# Shaping a nanobody interface against RelE

The target is the addiction module toxin RelE from the Parcubacteria group.

Target sequence: MRKIFPTGTFCRDVKRIVRRKRDISALYEIIEYLRIGKDIRLTSRPHKLQGKYEGCWECHIESDWILVWEYEDGGIVLARTGSHADLFE

Starting nanobody, numbered sequentially along the chain: QVQLVESGGGLVQAGGSLRLSCGASGTTFRFFYMGWYRQASGKQRELVASIILDIIIYYADSVKGRFTISRDNAKNTVYLQMNSLKPEDTAVYYCKAMLRRGENIYAYWGQGTQVTVSS

Every structure and binding outcome here comes from computation, not experiment.

## CDR1, CDR2 and CDR3 around target Tyr28 and Glu32

The first trial, Phe32Tyr with Ile105Leu, greatly reduces predicted binding, so the starting design remains the parent. Tyr32 keeps target Glu32 and adds Tyr28, while Leu105 holds target Glu29 and Tyr33 but loses Glu32. Binder Tyr37 also loses its hydrogen bond to target Asp23, suggesting that even conservative replacements can shift the wider interface.

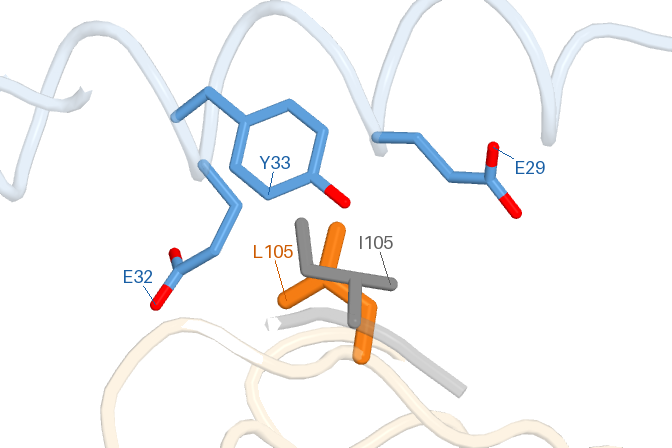
Ile105Leu beside target Glu29, Glu32 and Tyr33, with the old side chain gray, the new one orange and target residues blue. The close-ups each come from a single predicted structure, whose polar contacts are dashed; the text counts only contacts that most of the models share.

With Phe32Arg and Ile105Arg, predicted binding is again greatly reduced. Both original side chains lie against target Glu32, so positive charge might seem welcome, yet the variant cannot be placed reliably. This surface may need nonpolar packing despite its acidic residues.

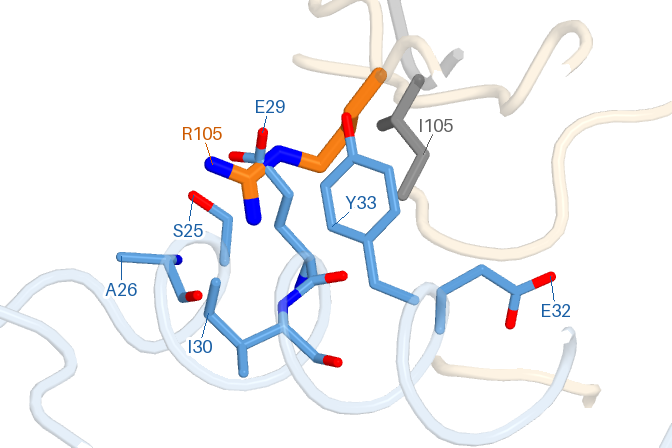
Ile105Arg laid onto the parent's pose, near target Glu29, Glu32 and Tyr33.

Phe32Gln with Ile52Tyr improves predicted binding and becomes the parent. Gln32 still rests on target Glu32. Where Ile52 meets only target Tyr28, Tyr52 also reaches Ile31 and hydrogen bonds to Glu32, and binder Leu53 and Ile55 now touch target Arg35 and Ile4, respectively. A larger ring with a polar tip plausibly suits this mixed patch, though the glutamine may contribute.

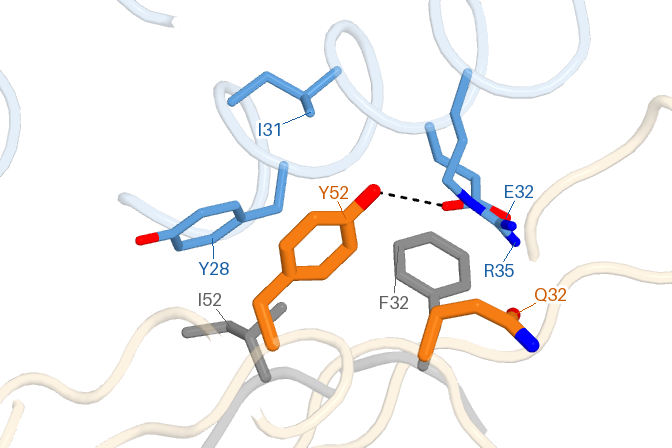
Ile52Tyr and Phe32Gln with target Tyr28, Ile31, Glu32 and Arg35.

Tyr58Asp and Ile105Phe leave predicted binding essentially unchanged and are not kept. Position 58 trades target Lys15 and Val18 for contact with Ile24 and a hydrogen bond to Tyr28, perhaps an even exchange. Phe105 covers the same residues as the isoleucine.

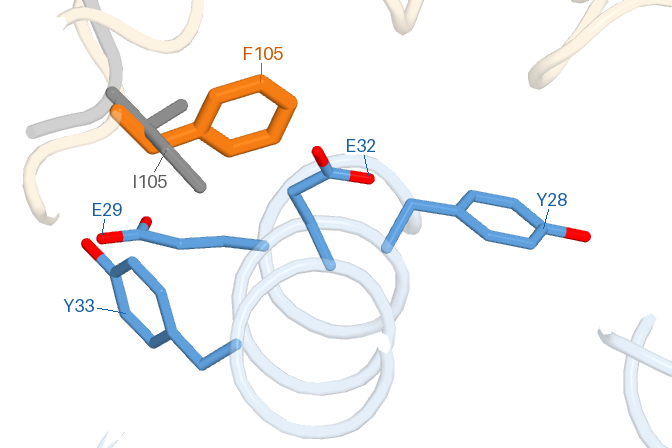
Ile105Phe with target Tyr28, Glu29, Glu32 and Tyr33.

When the binder takes Tyr33Val and Tyr52Phe, predicted binding is reduced. The small valine keeps target Tyr28 but no longer reaches Ile24 or Ser25. Phe52 retains the ring packing but lacks the hydroxyl that bonds to target Glu32. Either loss could matter, and the parent stays.

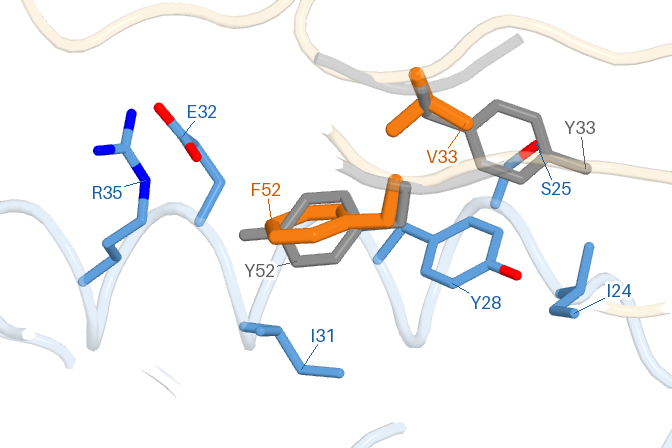
Tyr52Phe and Tyr33Val with target Ile24, Ser25, Tyr28 and Glu32.

After Met98Tyr and Ile105Leu, predicted binding is about unchanged, so neither is carried forward. Tyr98 keeps the contacts with target Ser25 and Glu29 and adds a hydrogen bond to the latter, while Leu105 keeps the isoleucine's partners. The new bond may only repay the cost of displacing water.

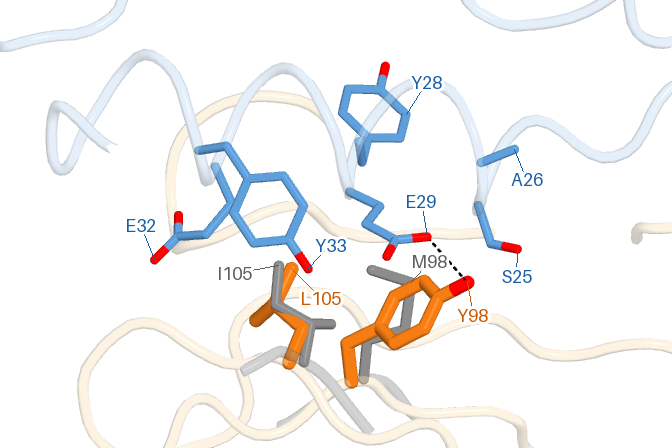
Ile105Leu and Met98Tyr with target Ser25, Glu29, Glu32 and Tyr33.

## CDR1 and the flanks at target Val18 and Lys38

Tyr58Val with Glu103Leu also leaves predicted binding about unchanged, and the parent stands. Val58 touches target Val14 and Ile24 instead of Lys15 and Val18. Leu103 preserves a backbone hydrogen bond to target Lys38 and adds packing against Ile36 and Lys38. A gain at one site could be hiding a loss at the other.

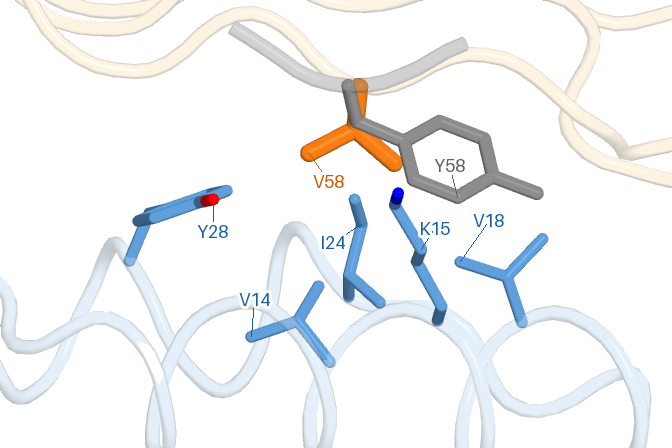
Tyr58Val with target Val14, Lys15, Val18 and Ile24.

Pairing binder Tyr33Leu with Glu103Leu improves predicted binding, and both enter the parent. Leu33 meets target Ile24, Ser25 and Tyr28 just as the tyrosine does, while position 103 exchanges its backbone bond to target Lys38 for packing. Leucine may suit the lysine's aliphatic stem, but binder Met98 and Ile105 lose contacts, so the structure does not clearly explain the gain.

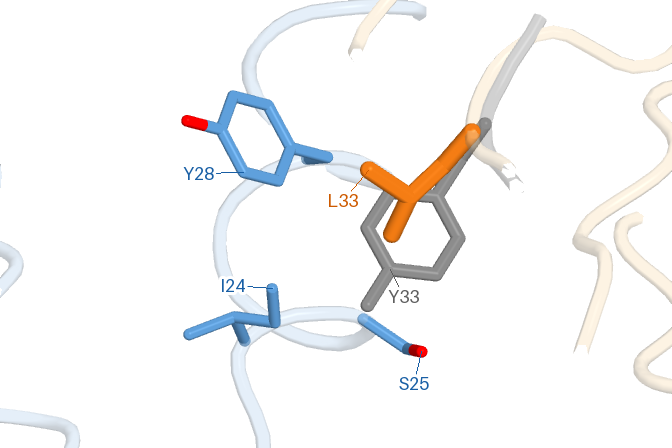
Binder Tyr33Leu with target Ile24, Ser25 and Tyr28.

Arg30Asn and Gln32Phe give improved predicted binding and are carried forward. Gln32 touches only target Glu32, whereas Phe32 spreads across Tyr28, Glu29 and Glu32, more broadly than in the starting design. Position 30 has no lasting contact either way. The ring is the more visible explanation, although removing the arginine could act indirectly.

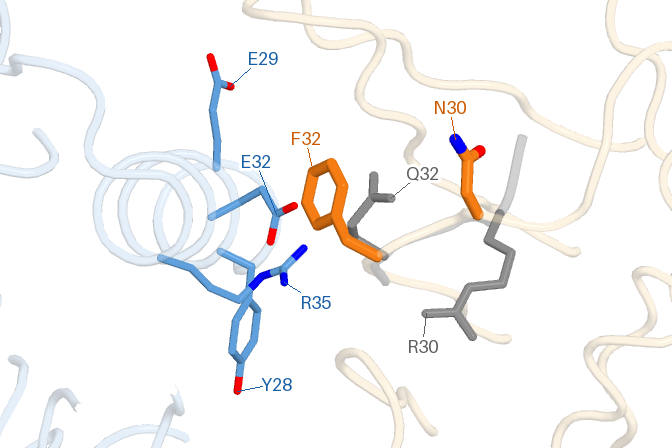
Gln32Phe and Arg30Asn with target Tyr28, Glu29, Glu32 and Arg35.

## CDR2 between target Ile4 and Glu32

Tyr52Met together with Leu103Trp sharply reduces predicted binding, and the parent is retained. Met52 lies against target Tyr28, Ile31 and Glu32 but gives up Ile4 and the Glu32 hydrogen bond. Trp103 adds target Ile36, and its backbone bond moves from target Tyr33 to Lys38. Nonpolar bulk may be a poor substitute for the tyrosine, though the tryptophan could share the cost.

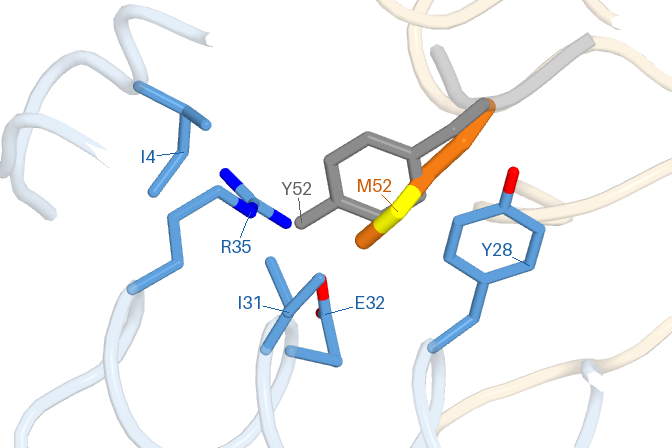
Tyr52Met with target Ile4, Tyr28, Ile31 and Glu32.

For Tyr52Asp with Tyr59Trp, predicted binding is also greatly reduced. Asp52 forms a salt bridge with target Arg35 but abandons all of the tyrosine's contacts, while either residue at 59 only grazes target Lys15. The ion pair apparently cannot make up for the lost packing and hydrogen bond.

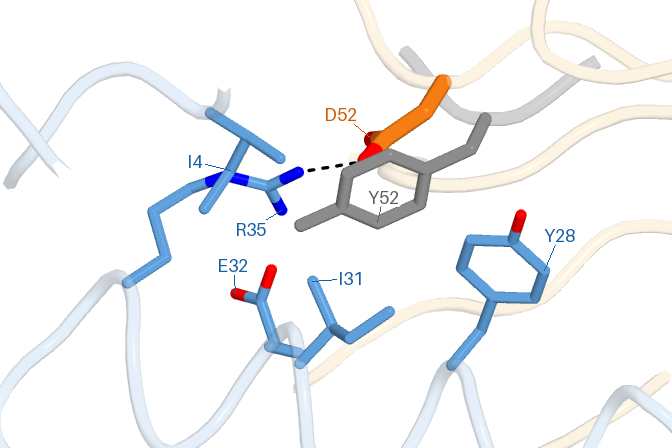
Tyr52Asp with target Tyr28, Ile31, Glu32 and Arg35.

Binder Leu33Tyr and Tyr52Phe reduce predicted binding. The restored tyrosine adds target Ile24 and Ser25, and Phe52 keeps target Ile4, Tyr28 and Ile31 but loses the Glu32 hydrogen bond. Both Phe52 trials thus point to the hydroxyl, although both also alter position 33, and here binder Phe32 slips off target Tyr28.

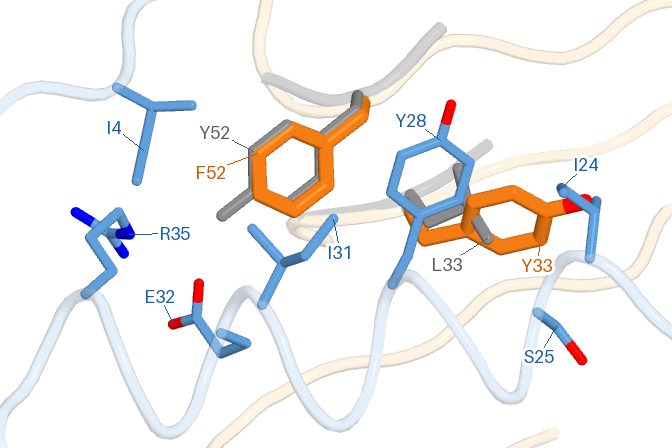
Tyr52Phe and Leu33Tyr with target Ile4, Ser25, Tyr28 and Glu32.

## The loops across the target's helices and strand

Combining Phe32Tyr with Arg100His greatly reduces predicted binding. In the parent, Phe32 and Arg100 both press against target Glu32, and the arginine forms a salt bridge with it. The variant has no dependable pose, so losing that bridge and adding a hydroxyl at 32 are only candidate causes.

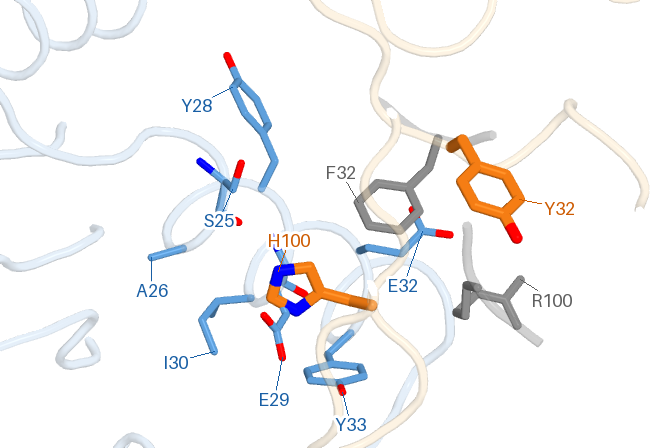
Arg100His and Phe32Tyr laid onto the parent's pose, near target Tyr28, Glu29, Glu32 and Tyr33.

Phe32Arg and Ile56Trp bring another large reduction in predicted binding. The parent's Ile56 sits against target Pro6 and Tyr28, where tryptophan may be too bulky, and arginine at 32 removes a ring that also meets Tyr28. The modelled complex is too uncertain to assign new contacts.

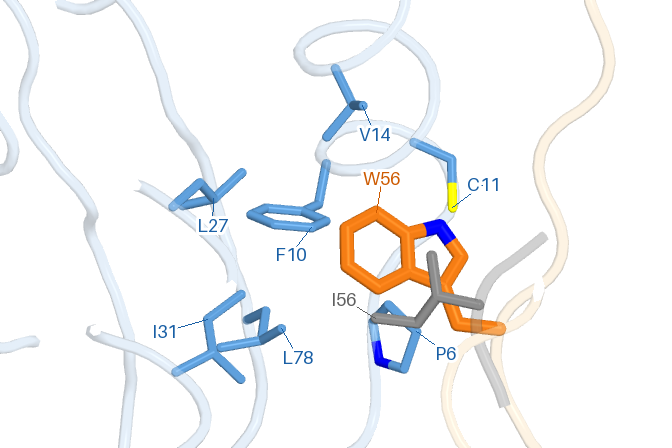
Ile56Trp with target Pro6, Phe10, Val14 and Ile31.

With Tyr52Glu and Met98Thr, predicted binding is strongly reduced, again without a trustworthy placement. Judging from the parent, glutamate would remove the ring and put negative charge near target Glu32. The shorter threonine might also miss the methionine's contact with target Ser25.

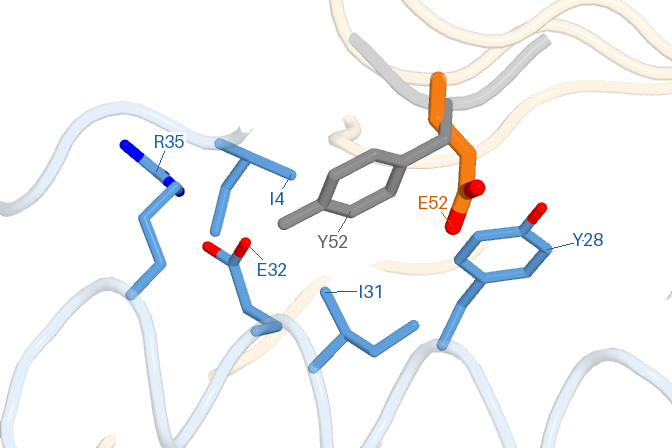
Tyr52Glu laid onto the parent's pose, near target Ile4, Tyr28, Ile31 and Glu32.

Tyr58Val plus Leu103Glu reduces predicted binding. Val58 leaves target Lys15 and Val18 for Val14, while Glu103 still touches target Lys38 and shifts its backbone bond there from target Tyr33. Since Val58 is tolerated alongside Leu103 in an earlier trial, this hints at a preference for leucine at 103, though the parents differ.

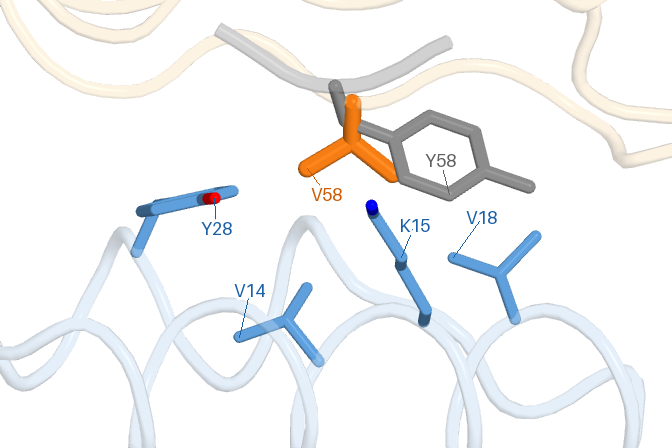
Tyr58Val with target Val14, Lys15, Val18 and Tyr28.

Leu53Asp and Arg100Tyr leave predicted binding greatly reduced. Position 53 exchanges packing on target Arg35 for a salt bridge. Tyr100 keeps target Ile36 and removes a positive charge near Arg35, but loses the bridge to Glu32. As with Asp52, pairing with target Arg35 seems not to repay what is given up.

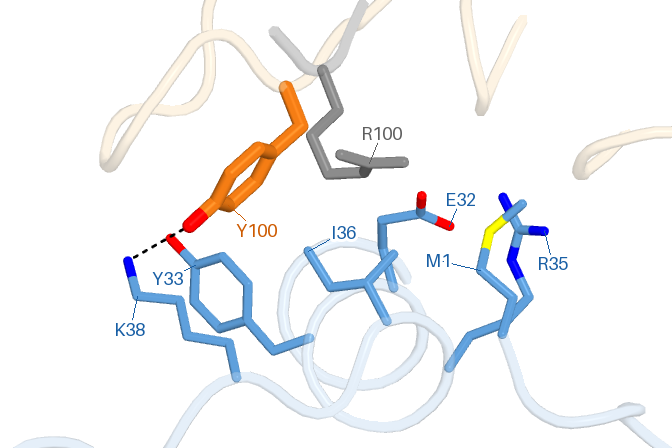
Arg100Tyr with target Glu32, Arg35 and Ile36.

Ile55Phe with Lys96Leu sharply reduces predicted binding, so the parent stays. Phe55 extends from target Ile4 to Pro6, but binder Tyr52 loses its own contact with Ile4. Leu96 cannot make the lysine's hydrogen bond to target Ser25 and scarcely reaches it. Crowding at the strand or the missing polar contact could be responsible.

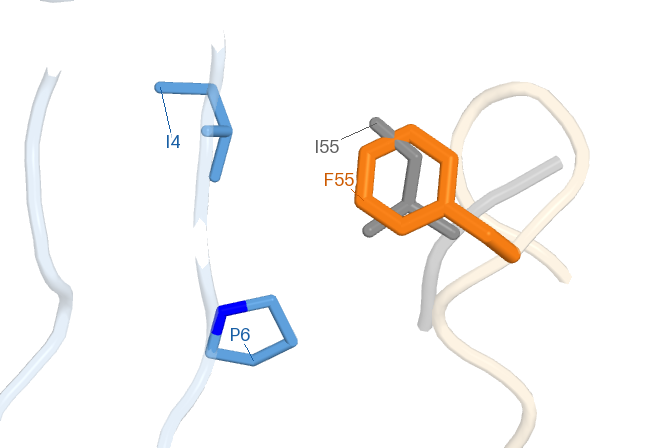
Ile55Phe with target Ile4 and Pro6.

## The whole interface

The best design is the parent established by Arg30Asn and Gln32Phe, with predicted binding greatly improved over the start and a confidently modelled interface. It carries Arg30Asn, Tyr33Leu, Ile52Tyr and Glu103Leu, with position 32 back at its original phenylalanine.

Final sequence: QVQLVESGGGLVQAGGSLRLSCGASGTTFNFFLMGWYRQASGKQRELVASIYLDIIIYYADSVKGRFTISRDNAKNTVYLQMNSLKPEDTAVYYCKAMLRRGLNIYAYWGQGTQVTVSS

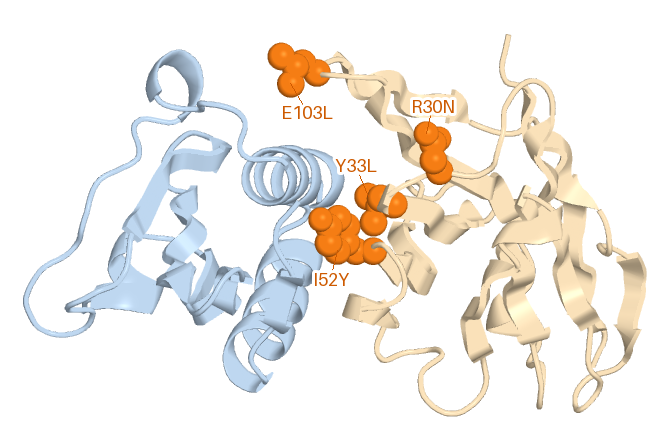
The final complex, with the target pale blue, the binder pale orange and the side chains that differ from the start as orange spheres.

Because every trial pairs two replacements, preferences at single positions remain inferences. The predictions favor surrounding target Tyr28 with aromatic and aliphatic side chains, here binder Phe32, Leu33, Tyr52 and Ile56. At 52 they favor a ring that can also donate a hydrogen bond to target Glu32, and at 100 an arginine that pairs with the same glutamate. Around this core, they favor aliphatic residues at binder 53, 55 and 103, and Lys96 bonded to target Ser25. Binder positions 58, 98 and 105 appear more tolerant, though no trial changing them improves predicted binding.

The predictions argue against arginine or tyrosine at binder 32, acidic or ringless replacements for Tyr52, and trading established packing for a salt bridge to target Arg35. They favor a close nonpolar fit around target Tyr28 that keeps the polar bonds to target Glu32 and Ser25 intact.